Interviewer: A tyrosine on the target lies where both of the binder's helices reach it. What are we looking at?

Designer: The ubiquinol-cytochrome C chaperone from Ponticaulis, possibly just one domain, with a 63-residue minibinder. Every structure and outcome here is computed, and none is measured.

Interviewer: The target sequence is MMFLSRLFSQKSGPKSVAARLFDQLNRQSRQIELFAEGRVPDTFEGRFEAVTLHAAILMRRLKLAGPSGARVAQKLFENIFSNFDYAFREAGVGDLIVGKKMRKLAEGFYGRIRAYESAFEGEGSIAEVISRNLMVDASAEDLQAATHYTEAAVAALDAQSEDSLFAGELDWPAATEFFFG

The starting binder is MDDDDEKQYEKFEKFLEKLDEEAKKIRKDDDDKDDEDRPEKIRKIVKTMIKAMAIFFALLFLN

Folding the sequences together gives this model.
């Protein structure tokens, strides 16, 4: 008789997990409450900033999961960058220019991830990073809401198990819980 | 900010620049000949850039 433990030893590979996590990240980044007037601009640049915030949160959680988390993160970054390549092509960016656009994307991504990472570790202000990048014209009320949403997302992902993470099935807070009006 | 991380990024950015220059050369070399393979060659370089970026950022931020 085959042991049931052999049947339950199956697990999703890093590519599959990253695809599921990317789908969640994409949905979180598109929450309409983030893009209301005065908040995240509904532009390519605003969408990049929203994706990058959520990538920073998810990357932090994956880092806590060690080498398996790093393998998933690599595939997650592939999905993120491939999605921006597709967005450039949809906007009509020609083949001659796309390489330059991708290099600038990498530079922006590097800077944002470092800034958010430092803020999450207490070496900076989450609100300051958000006000500089994500929501440059936000009211104090909207900036506080975005900050509390970000803090709740970090905490929610910290509280969820590695099993949920590697199933690609995380519970994210909803922006509607933080943005009123 | 770690000085070593910034230096590693600068070296990596130069690597990405070389890939981009290779793509530009392919386009210029083939313009007159209407090479049907040219779009696929350029897309291959962009896909390589994406994979390299993903590897680099995973190594930089998750190690």

How do they meet?

Designer: The binder's first helix runs past target L96, R103 and that tyrosine, Y110. Its second crosses F77 and F81 and ends near M59. Each design changes the parent, the best binder so far. Changed residues are always the binder's, and the partners they touch are the target's.

Interviewer: In D2Q+E6R+L62V, D2 grazes R114, E6 grazes Y110, and binder L62 nestles among target M59, L62, K63, A70, A73 and F77. True or false: predicted affinity rises.

Designer: False; it falls. R6 still skims Y110, but Q2 and V62 hold nothing steadily. Valine is probably too short for that largely hydrophobic pocket.

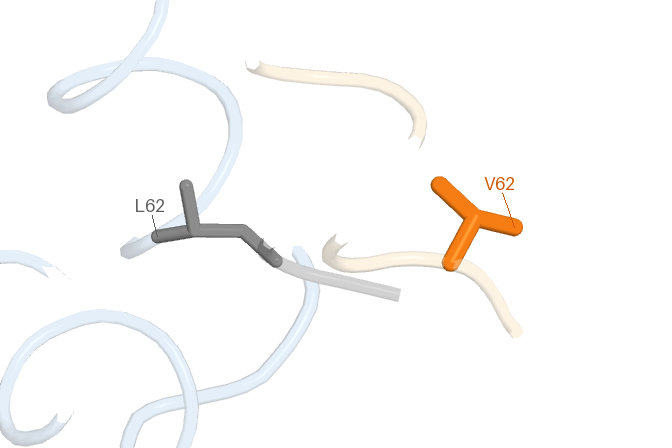
L62V, with the old binder overlaid on the new pose and no target residue near enough to draw; close-ups show old side chains gray, new ones orange and target residues blue. Throughout, dashed lines are the polar contacts of just the one model drawn; the text goes by what most predictions agree on, which may be fewer bonds.

Interviewer: D20 forms a salt bridge with R103, V46 brushes D85 and V98, and A54 faces Q74, F77 and E78. Characterise the predicted binding of D20E+V46L+A54F.

Designer: Severely impaired, with no reliable docking. All three grow, and a ring replacing the closely packed alanine may hold the helix off the target.

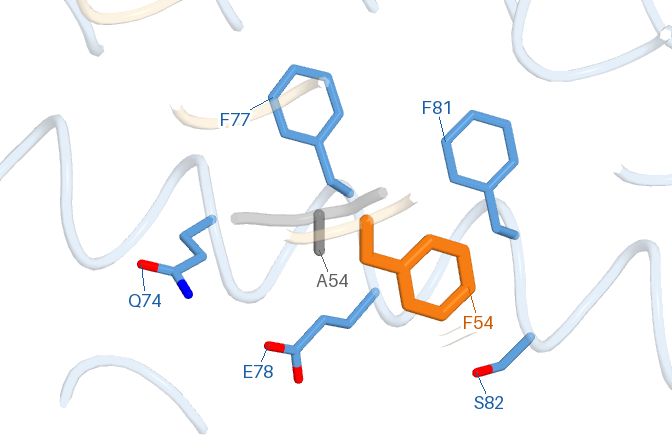
A54F beside target Q74, F77, E78 and F81.

Interviewer: V46K+A54Y+F57Y also alters F57, which sits among F77, F81, A106, F109 and Y110. Claim: it is a better predicted binder than the parent.

Designer: Disagree; it is far worse, and its placement is uncertain. Crowding at 54 could again be responsible, as could a hydroxyl buried among hydrophobic rings at 57.

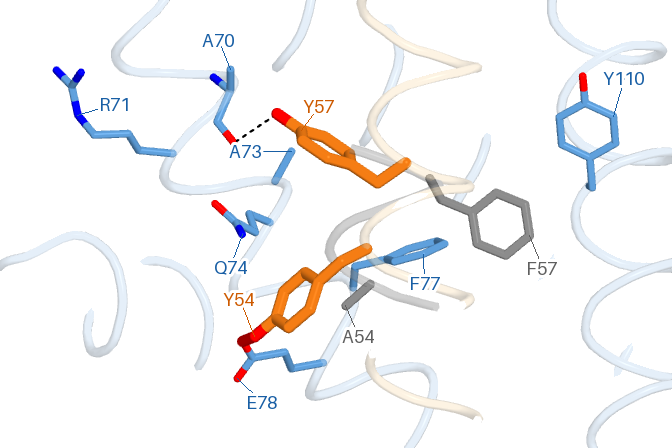
F57Y+A54Y near target Q74, F77, E78 and Y110.

Interviewer: E13 pairs with R103, R27 rests against L96, and I50 covers F81, D85 and M102. True or false: E13V+R27F+I50P boosts predicted affinity.

Designer: False; it drops sharply, leaving no trustworthy complex. I suspect proline, which lacks the backbone hydrogen needed within a helix.

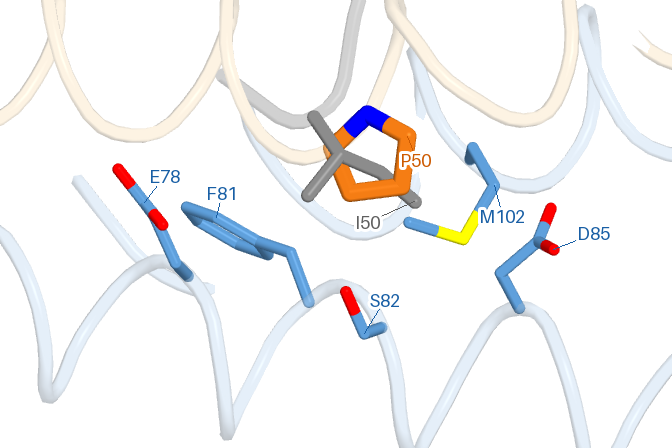
I50P beside target F81, S82, D85 and M102.

Interviewer: E6Y+F57Q+L60V changes three neighbours of Y110, including F57 in its aromatic cluster. What happens to modelled binding?

Designer: It is badly impaired, and the binder finds no convincing position. Polar glutamine seems a poor substitute for a ring surrounded by rings.

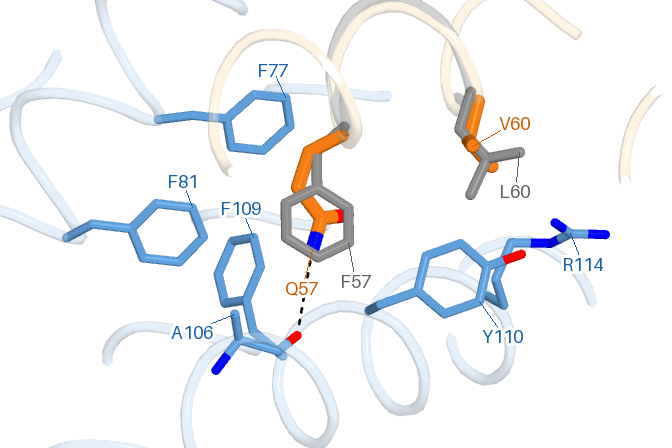
F57Q+L60V near target F77, F81, F109 and Y110.

Interviewer: D20 touches G99 as well as R103, M53 meets F81, M102 and A106, and I55 meets Q74. Claim: D20I+M53I+I55K should bind better.

Designer: Agree, it is predicted to, and it becomes the parent. I20 gives up the salt bridge but lies along G99, K100 and R103, while I53 and K55 keep the old partners. Lysine and arginine have nonpolar stems that may suit isoleucine, though no change is tested alone.

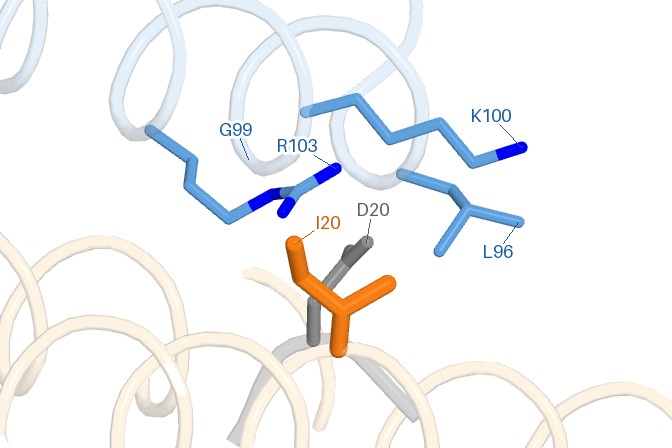
D20I with target L96, G99, K100 and R103.

Interviewer: A54 now faces F77 and E78, F57 occupies the cluster, and binder L62 fills its pocket. True or false: A54V+F57L+L62F raises computed affinity.

Designer: False; it falls a long way. V54 adds Q74, but L57 loses A106, and F62 loses target L62 and F77. Hydrophobic character is preserved, so shape is the likely problem.

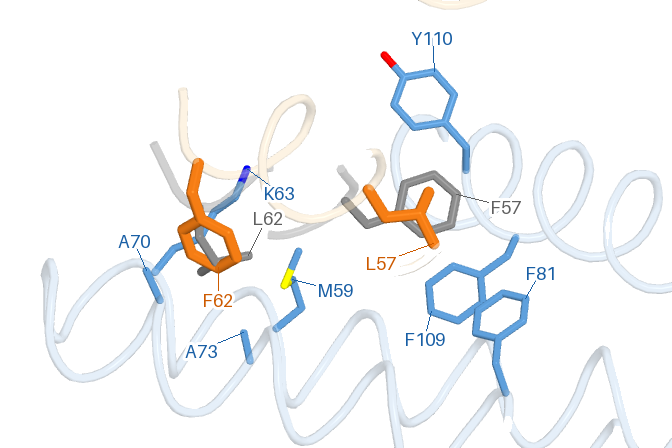
L62F+F57L among target M59, A70, A73, F81 and Y110.

Interviewer: Y9 touches Y110 and hydrogen-bonds to the E107 backbone, R27 meets L96, and P39 grazes D95. Characterise the prediction for Y9F+R27H+P39K.

Designer: Improved binding, so this is the new parent. F9 lies against A106, E107 and Y110, while H27 and K39 keep similar contacts. Shedding the hydroxyl may let the ring settle more closely, but the credit could be shared.

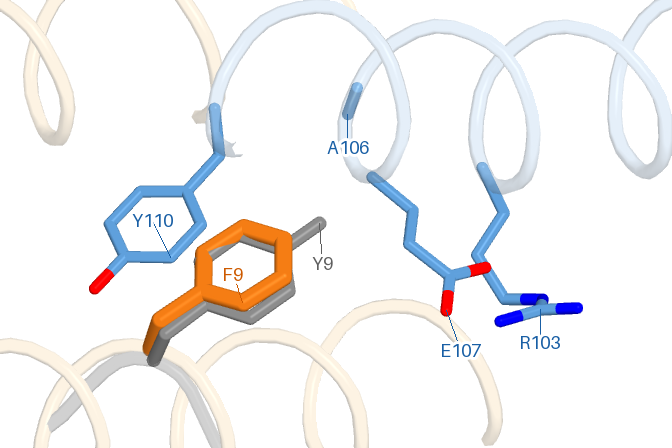
Y9F with target R103, A106, E107 and Y110.

Interviewer: L16 leans on R103, I20 spans G99, K100 and R103, and K51 pairs with E78. Claim: L16Q+I20Y+K51Y is the better predicted binder.

Designer: Disagree; it is much worse. Q16 stays by R103, but Y20 turns to L96, and Y51 touches E78 without a salt bridge. Tyrosine may be too bulky for isoleucine's place.

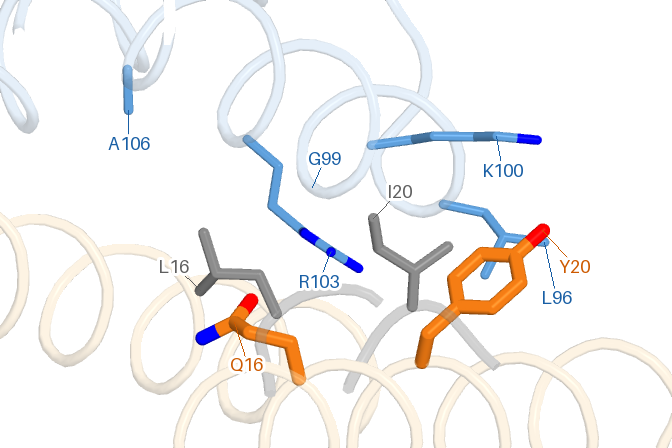
I20Y+L16Q near target L96, G99, K100 and R103.

Interviewer: D5 pairs with R114, and F9 covers A106, E107 and Y110. F61 touches M59, Y110, I113 and R114, with a backbone hydrogen bond to K63. True or false: D5I+F9Y+F61L lifts predicted affinity.

Designer: False; it stays about level, and the parent stands. I5 makes only glancing contact and Y9 keeps just Y110. However, L61 moves into the pocket around M59, A73 and F77, and binder D2 pairs with R114, which may compensate.

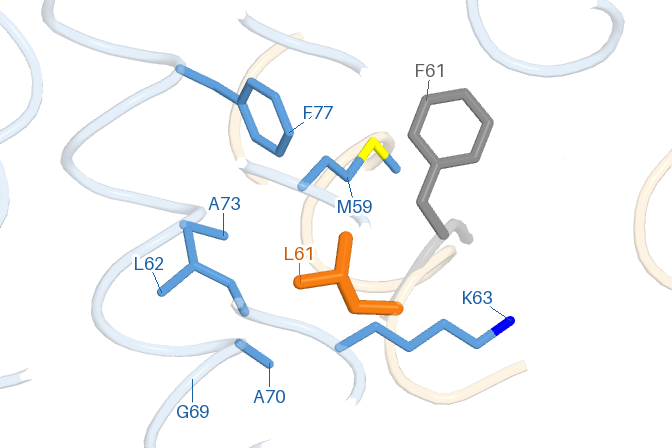
F61L among target M59, L62, K63, A73 and F77.

Interviewer: F9K+E13W+L60Y replaces that ring at 9, E13's bridge to R103, and L60's contact with Y110. How does modelled binding respond?

Designer: It is impaired. W13 spreads from R103 to Y110, and Y60 hydrogen-bonds to Y110. But K9 brings positive charge near R114, and binder D5 loses its bridge there, plausibly outweighing those gains.

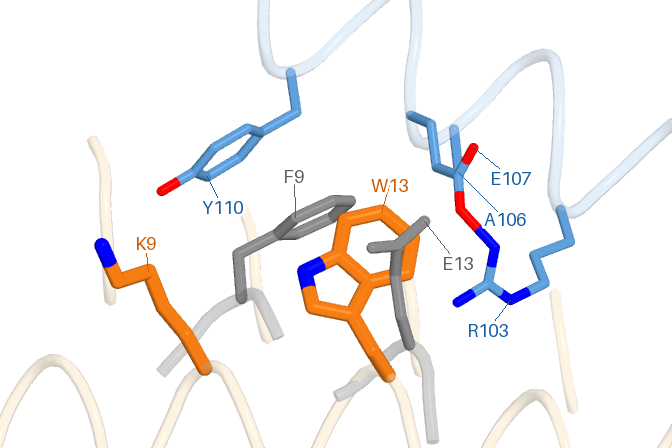
E13W+F9K with target R103, A106, E107 and Y110.

Interviewer: F9N+K55E+L62I changes the same ring, K55 against Q74, and the leucine in the pocket. Claim: expected binding beats the parent's.

Designer: Disagree; it is far weaker. N9 offers only a hydrogen bond to Y110, E55 hardly reaches Q74, and I62 retains only A70. Like valine, isoleucine branches near the backbone, which may keep it out of the pocket.

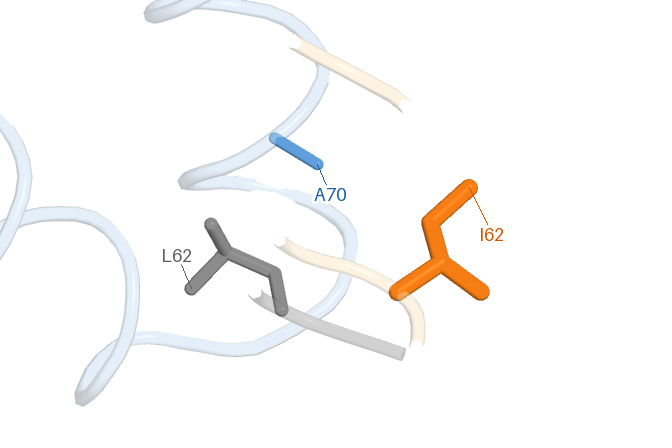
L62I beside target A70, with the old binder overlaid on the new pose.

Interviewer: R43 bridges D85 and D95 near R89, L60 touches Y110, and F61 lies between M59 and R114. True or false: R43I+L60Y+F61Y increases predicted affinity.

Designer: False; it decreases. Y60 hydrogen-bonds to Y110 and Y61 to E117, but I43 cannot form salt bridges, and binder L62 slips off M59 and F77. The new polar bonds apparently don't repay those losses.

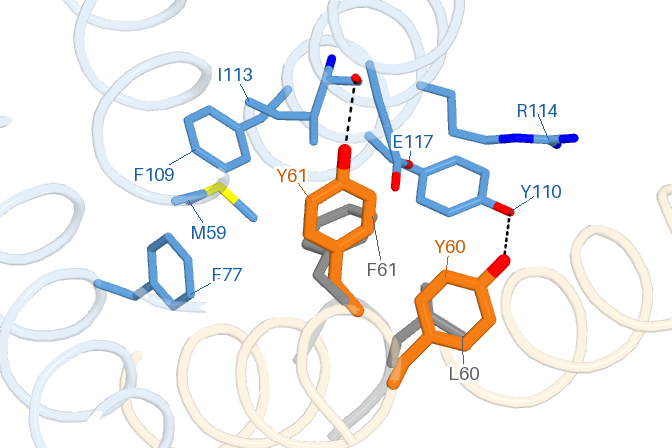
F61Y+L60Y near target M59, Y110, I113 and E117.

Interviewer: I42 meets D95, A58 sits against Q74 and F77, and F61 covers M59 and I113. Characterise the computed outcome of I42R+A58W+F61E.

Designer: Heavily impaired binding. R42 stays by D95, W58 reaches only A70, and E61 trades hydrophobic contact for a negative charge near E117. Both excess bulk and repulsion probably contribute.

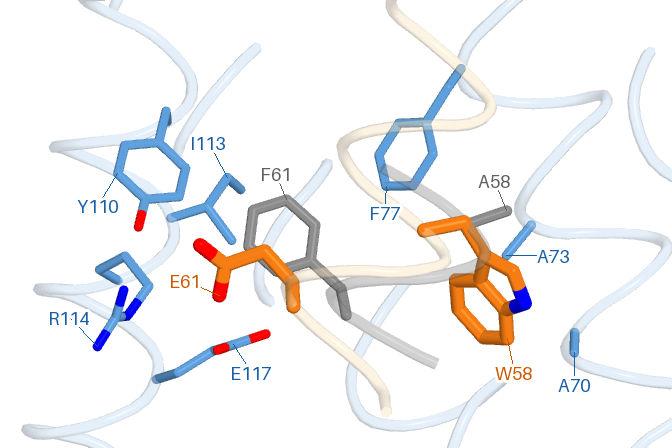
F61E+A58W near target A70, F77, I113 and E117.

Interviewer: E13 pairs with R103, R43 with D85 and D95, and I50 covers F81, D85 and M102. Claim: E13M+R43Q+I50V is predicted to bind better.

Designer: Disagree; it is about equal, so the parent stays. M13 lies along R103 and E107, with a backbone hydrogen bond to R103. Q43 makes little contact, and V50 touches E78, F81 and S82. Those salt bridges look replaceable, perhaps because both old residues also sit near like charges.

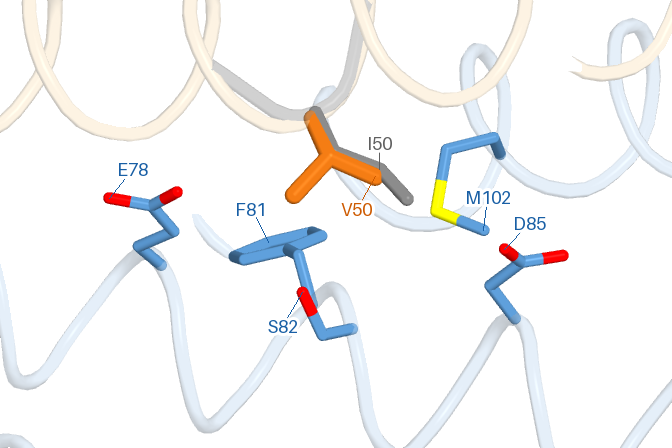
I50V with target E78, F81, S82 and D85.

Interviewer: I53 touches F81 and A106, A58 touches Q74 and F77, and L60 touches Y110. True or false: I53F+A58I+L60K strengthens modelled binding.

Designer: False; it weakens greatly. F53 gains neighbours, including F77 and M102, but leaves F81. I58 loses F77, and K60 merely skims R114. Larger side chains on this face likely displace the helix.

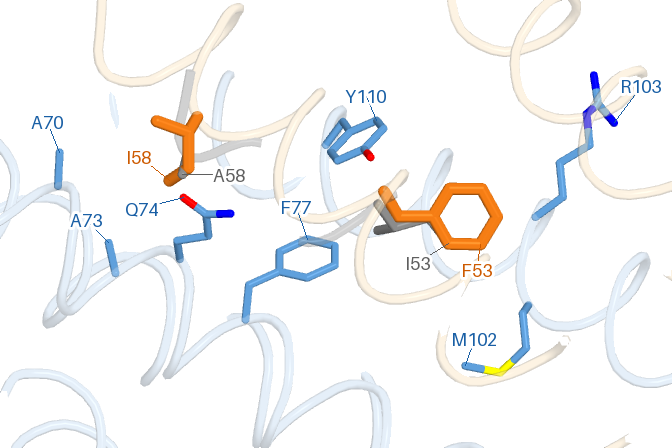
I53F+A58I among target A73, Q74, F77 and M102.

Interviewer: E6 brushes Y110, M49 rests on G99, and F61 reaches from M59 to R114. What is the prediction for E6P+M49W+F61A?

Designer: Much poorer binding. P6 has no stable partner, W49 shifts to M102 and R103, and A61 keeps only M59. Alanine probably leaves a gap that phenylalanine or leucine would fill, and proline may disturb the first helix.

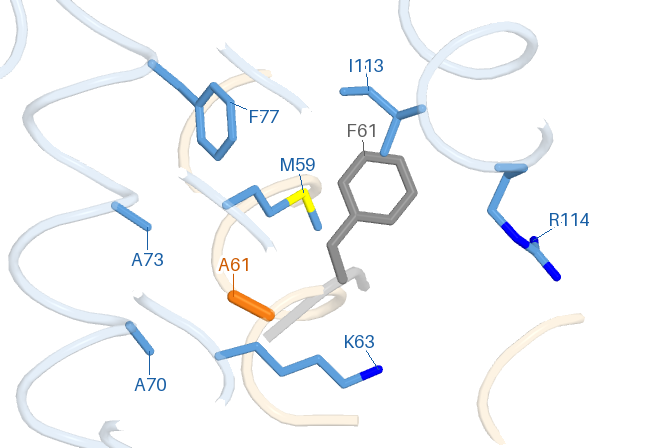
F61A near target M59, K63, I113 and R114.

Interviewer: K24 touches L96 near K100, I42 touches D95, and A54 faces F77 and E78. Claim: K24F+I42V+A54D improves on the parent's predicted binding.

Designer: Disagree; it is far worse, with no dependable binding arrangement. Aspartate would force a negative charge into a tight space beside E78, making it my main suspect.

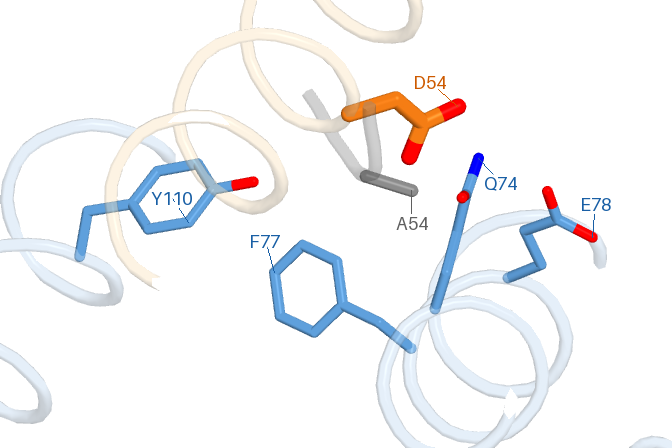
A54D with target Q74, F77 and E78.

Interviewer: Which design comes out best overall?

Designer: The one carrying D20I+M53I+I55K and Y9F+R27H+P39K. It is predicted to bind far better than the start, with a confidently modelled interface.

Its sequence is MDDDDEKQFEKFEKFLEKLIEEAKKIHKDDDDKDDEDRKEKIRKIVKTMIKAIAKFFALLFLN

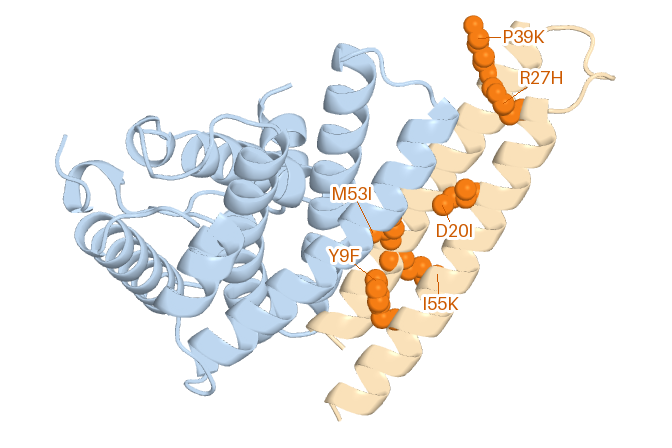
The whole final complex, with the target pale blue, the binder pale orange and side chains that differ from the start as orange spheres.

Interviewer: What does this target want from a binder?

Designer: The predictions favor a closely fitted hydrophobic face, although the changes come in groups, so each preference is an inference. On the second helix, they favor F57 among the target's aromatic rings, leucine at 62 in the pocket by M59 and A73, and phenylalanine or leucine at 61. Alanine suits 54 and 58, where the helix passes close to F77. Medium nonpolar side chains suit 50 and 53 over F81, and leucine suits 60 beside Y110.

On the first helix, they favor a ring at 9 against Y110, preferably phenylalanine, and isoleucine at 20 along the K100 and R103 stems. The salt bridges from binder positions 5, 13 and 43 appear more negotiable.

They disfavor bulk at 54 and 58, acids near target E78 or E117, proline within the helices, and giving up well-fitted hydrophobic contact for an extra hydrogen bond.